The target was an Arm DNA-binding domain-containing protein from Bacteroidales.

Target sequence, possibly a single domain: MSTTVNVVCYKSKVLKNNESPLMIRVCKDWKMKYQSLGISILPKYWDFKANKPTSKCPNKEYTERLIAEKVKVYTDKVIGFKSQEKNLQQLL

Starting nanobody, numbered sequentially along the chain: EVQLVESGGGLVRAGGSLRLSCAASLRSRLLENDLVGWFRQDPGKEREFVAAIFWGEGSTSYPDSVKGRFTISKDNARNAVYLQMNNLKPEDTAVYYCAVNRPSRDGSTTYDYWGQGTQVTVSS

This is the structural model for those sequences.
């Protein structure tokens, strides 16, 4: 199983405002690790198959930019590589 | 906590096909963030990863040794996963185990649950 990195809405956890946290999921072989992005979304505005906000998400473009910024902070902090896919196999 | 029951194993000639089934039973419904998969093991050897599927999103993964020959799929209504094994070879002979890797509520750790295994034997 190659290493994958995805942004996921962690629906099993519900915060005070009824939102669920967005997390980075790193998966290599049978091992998963989740890291919070520090942001949240209502699950009804998350497309769980595509792992991105739905077309009905309020301020969708801003939310997508915020997600991308948070992912970049995470990858720069723990992975400073030219090709994230190729080098992420060692992250676990 | 998660109870897994495999079925569909048996004896088949090289080049043949088998379909394995794994059902999660009782109170053990598969959850959105579960990773469900198949492993295999020969006596005296380490357990080998064969296939995985994320229960919620449905994305799959395979090692090179089975890619193109084996396909994992799911059926949400039956709370089950399947392994379609085509073009079987004698080296595919093993006990096949269904497994679930379930993340904790906050995602900080994961738990493994294993079925009891089903024998697949491929004769030359």

All structures and effects on binding described here were computed predictions, not measurements.

The first mutant, F54V, was a far poorer predicted binder than the starting design, which remained the incumbent. In the binder's CDR2, F54 had rested against the target's strand residues R25, C27 and M32. With valine, no reliable binding pose emerged, suggesting that a short, branched side chain could not cover this patch as the ring had.

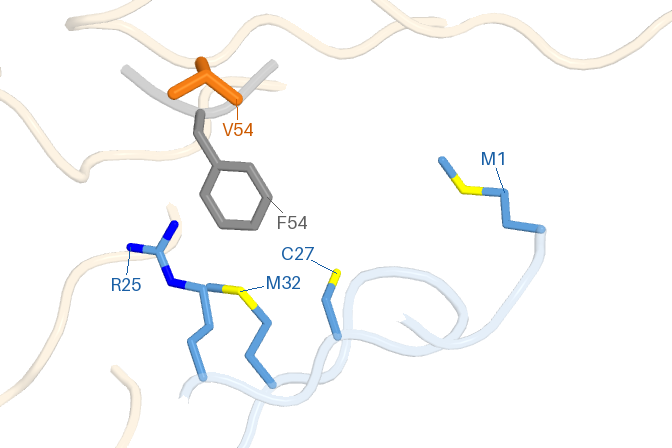
F54V near target R25, C27 and M32, with the old side chain in gray, the new one in orange and target residues in blue. Here and below, any dashes link polar atoms that lie close in one sampled model; the description keeps to bonds found in a majority of the models.

P103N, in CDR3, also caused a large predicted loss. The proline had nestled against target Y10, M32 and Y34, and the mutant could not be placed on the target with confidence. A polar, more flexible asparagine probably suited neither this largely aromatic surface nor the shape of the loop.

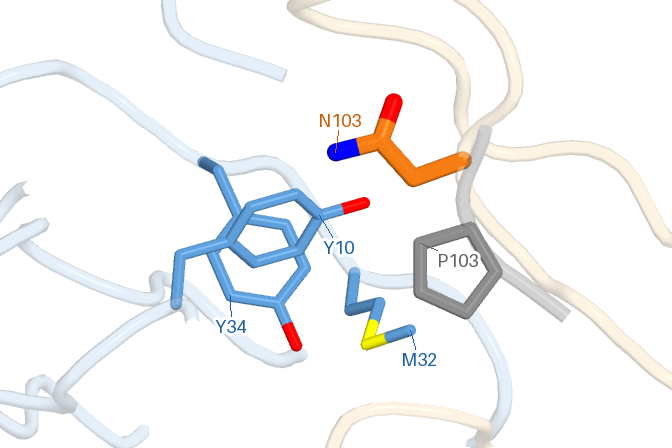
P103N beside target Y10, M32 and Y34.

Predicted affinity fell steeply with L35P+E57T. In CDR1, L35 had contacted target W30 and M32, while E57 in CDR2 had formed a salt bridge with target R25 and a hydrogen bond to N51. The mutant's binding mode was uncertain. Proline might have distorted the backbone, and threonine lacked the charge for the salt bridge, but the two effects could not be separated.

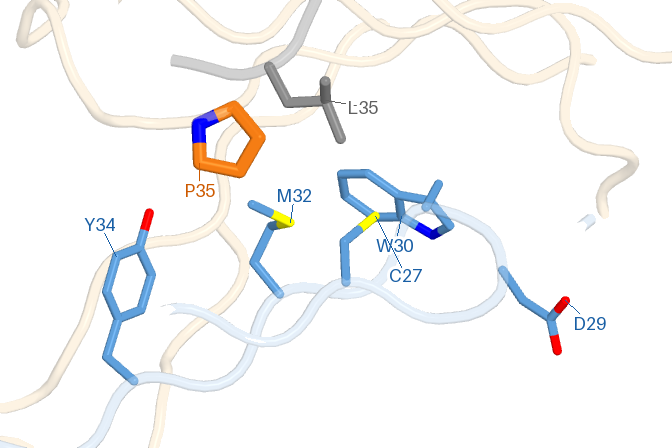
L35P with target C27, D29, W30, M32 and Y34.

F54E was predicted to be severely damaging. Although glutamate could in principle have paired with target R25, the mutant gave no dependable complex. As with valine, the likely cost was the loss of the ring's packing against target R25, C27 and M32.

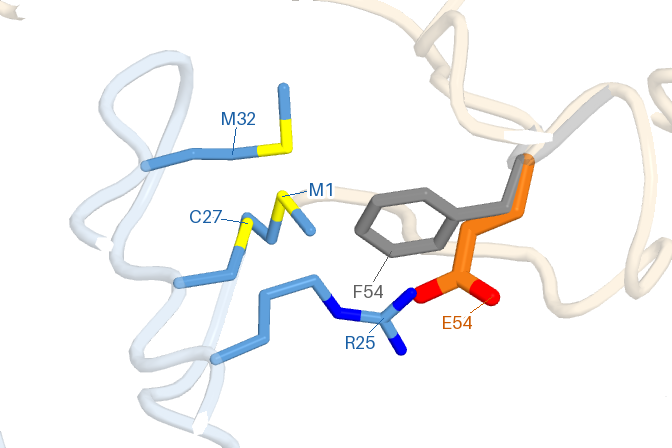
F54E laid onto the incumbent's pose, near target R25, C27 and M32.

The CDR3 mutant D106L+G107I was a poorer predicted binder. D106 had only grazed target Y10, K13 and M23, and leucine found no lasting contact. G107 had made a backbone hydrogen bond to target Y10, whereas isoleucine lay against Y10 and Y34. Binder S104 also lost its backbone hydrogen bond to Y10, so the added packing apparently did not make up for what the pair disturbed.

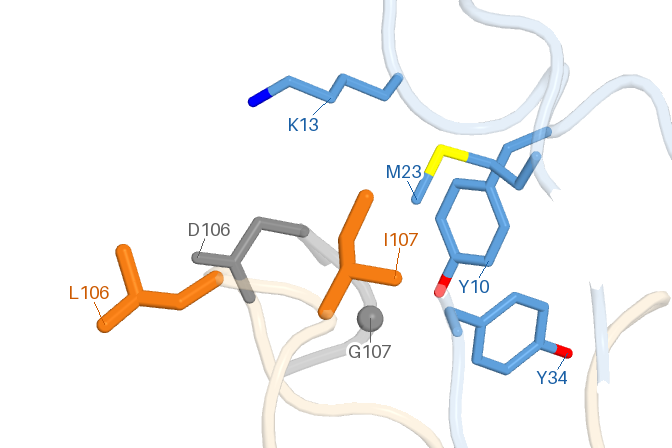
D106L+G107I with target Y10, K13, M23 and Y34.

G107L alone was predicted to be tolerated, with affinity about unchanged, and was not kept. Leucine reached target Y10, M23 and Y34, and binder R105 gained a backbone hydrogen bond to Y10. However, that tyrosine lost its hydrogen bonds with binder positions 107 and 104 and its packing with P103. The gains and losses seemed to cancel.

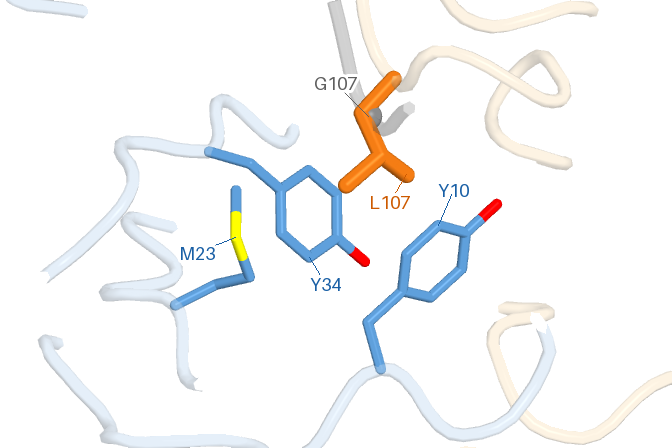
G107L beside target Y10, M23 and Y34.

With N101Y in CDR3, predicted affinity fell. Asparagine had touched target W30, and tyrosine extended the contact to M32. Meanwhile, binder D112 lost its hydrogen bond to target W30, and binder F54 lost touch with target C27. The bulky ring may have unsettled its neighbours.

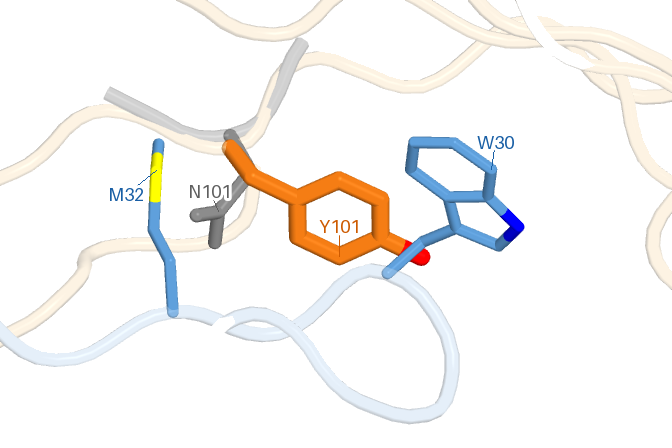
N101Y with target W30 and M32.

G107P brought a predicted gain and became the incumbent. Proline exchanged glycine's backbone hydrogen bond for packing against target Y10 and M23. Unlike the isoleucine and leucine mutants, it preserved the bond from binder S104 to target Y10, perhaps because its compact ring added nonpolar contact without displacing the loop. Elsewhere, binder N33 traded contact with target Y10 for a hydrogen bond to the backbone of C9, framework F49 met target D29, and binder E57 formed a backbone-to-backbone hydrogen bond with target F48.

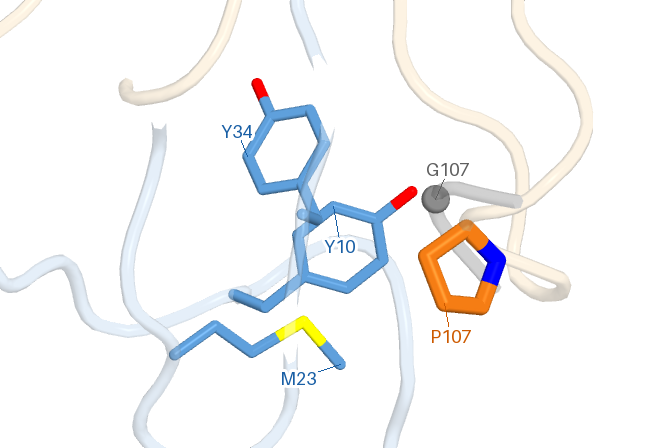
G107P beside target Y10, M23 and Y34.

Adding G37D to this incumbent produced a large predicted loss. The CDR1 glycine had sat just within reach of target W30, and with aspartate no convincing pose was found. There was probably little room there for a side chain, especially a charged one next to the tryptophan.

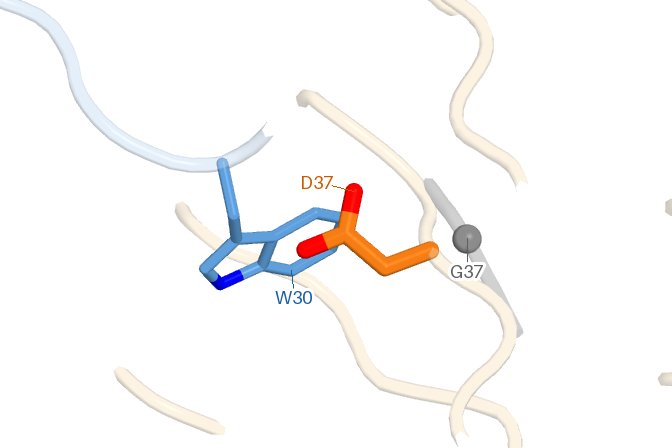
G37D laid onto the incumbent's pose, near target W30.

E57D was predicted to be advantageous and was carried forward with G107P. Aspartate retained glutamate's contacts with the target: the R25 salt bridge, the backbone bond with F48, packing against K49 and the hydrogen bond to N51. Binder R105 lost a hydrogen bond to the backbone of target V14. These contacts did not explain the gain, though a shorter acid may have had less flexibility to give up on binding.

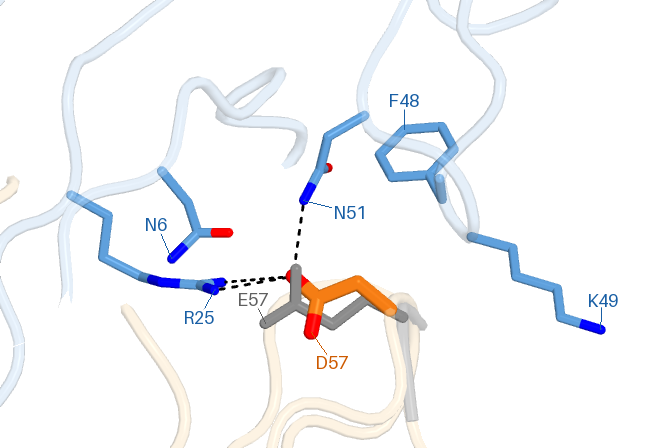
E57D among target N6, R25, F48, K49 and N51.

G56F, in CDR2, made a far poorer predicted binder. Glycine had only brushed target F48 and K49, whereas phenylalanine leaned on F48. Binder E32 lost both its own contact with F48 and its salt bridge to target K11, suggesting that the ring had crowded it out. Binder N33 shifted from target C9 to Y10 and S12, and binder P103 regained contact with target M32, but these additions evidently did not compensate.

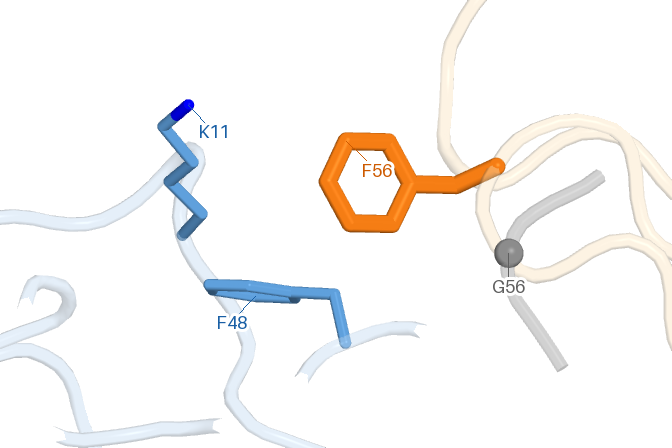
G56F with target K11 and F48.

Predicted affinity dropped sharply with P103Q. In the incumbent, this proline had lain against target Y10 and made a backbone hydrogen bond to S12. Glutamine, like asparagine earlier, left the binding mode unresolved, which strengthened the case for a compact, rigid, nonpolar residue here.

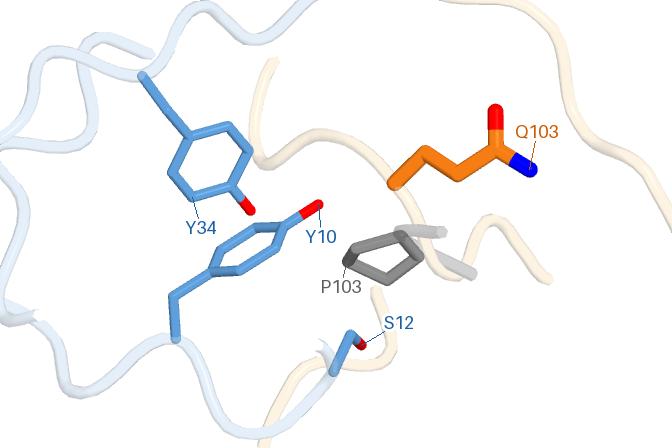
P103Q laid onto the incumbent's pose, near target Y10, S12 and Y34.

S59V+N101M raised predicted affinity, and both changes joined the incumbent. In CDR2, S59 had lacked a consistent partner, whereas valine reached target T4. Methionine at 101 contacted target W30 and M32, as asparagine had by this stage, while M32 lost contact with binder L35 and gained it with P103. Either the added contact at T4 or a flexible nonpolar chain beside W30 could have helped, but neither change was tried alone.

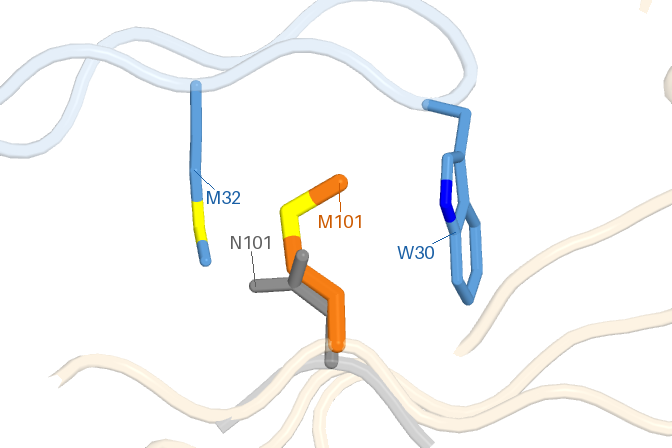
N101M beside target W30 and M32.

A99M+M101V led to a large predicted loss. In CDR3, A99 had fitted against target W30, but the longer methionine hardly met it, and valine at 101 kept target M32 while losing W30. The hydrogen bonds from binder N33 and D57 to the backbones of target C9 and F48 also disappeared, although binder N33, L35 and S61 gained packing. A looser fit around W30 was a plausible cause, to which either change could have contributed.

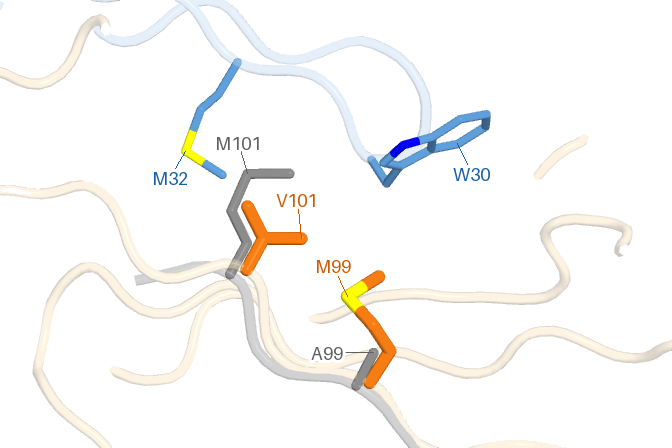
A99M+M101V with target W30 and M32.

L35M+F54E was a poorer predicted binder than the incumbent. Leucine had touched only target W30, while methionine also reached C27 and M32, which position 54 no longer covered. Glutamate stayed against target R25 and formed a salt bridge with it. However, binder D57 and V59 lost packing against target N51 and T4, respectively, and binder S61 lost a hydrogen bond to the backbone of target D29. The predicted loss was milder than for F54E alone, possibly because methionine partly stood in for the ring, though the incumbent had also changed in between.

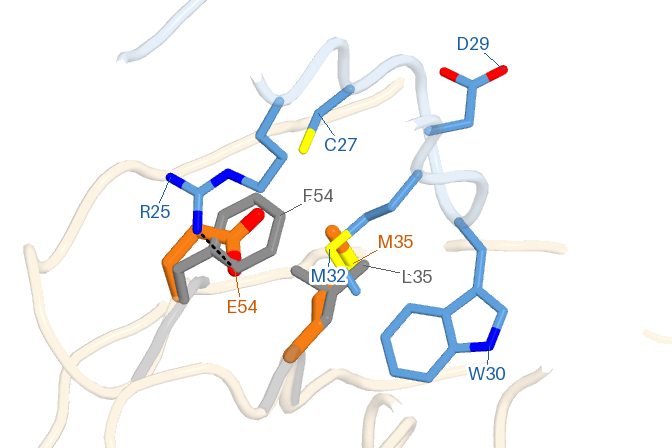
L35M+F54E among target R25, C27, D29, W30 and M32.

G56D was predicted to be damaging. Aspartate pressed against target F48, which glycine had only skimmed, and the neighbouring binder D57 lost its backbone hydrogen bond with that residue. New contacts from binder E32 and N33 to target K11, and from binder P103 to target Y34, did not offset the change. Together with G56F, this suggested that the loop needed glycine's small size or backbone freedom.

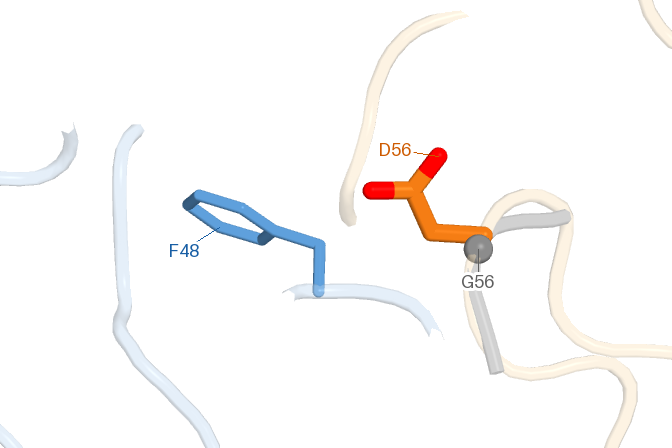
G56D beside target F48.

The best design overall was E57D+S59V+N101M+G107P, a far better predicted binder than the starting nanobody, with a confidently modelled interface.

Its sequence was: EVQLVESGGGLVRAGGSLRLSCAASLRSRLLENDLVGWFRQDPGKEREFVAAIFWGDGVTSYPDSVKGRFTISKDNARNAVYLQMNNLKPEDTAVYYCAVMRPSRDPSTTYDYWGQGTQVTVSS

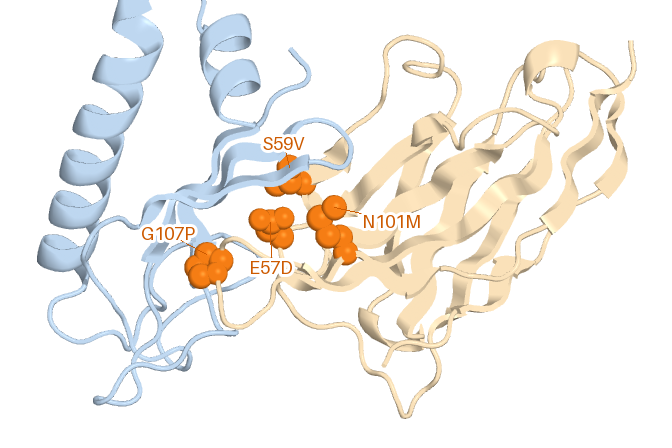
The final complex, with the target in pale blue, the binder in pale orange and the side chains changed from the start as orange spheres.

Overall, the predictions favored a snug nonpolar enclosure for target W30, built from binder L35, F39, F49, A52, A99 and M101, with an aromatic F54 across target R25, C27 and M32. In CDR3, they favored prolines at 103 and 107 against the surface around target Y10, with S104's backbone hydrogen bond intact. In CDR2, they preferred a short acid at 57 to pair with target R25, while valine at 59 was supported only together with methionine at 101. The changes to avoid were valine or glutamate at 54, polar amides at 103, tyrosine at 101, aspartate in place of G37, and a ring or acid in place of G56. L35P+E57T, D106L+G107I and A99M+M101V were disfavored as pairs. Larger side chains often added contacts without raising predicted affinity when existing hydrogen bonds were lost in exchange.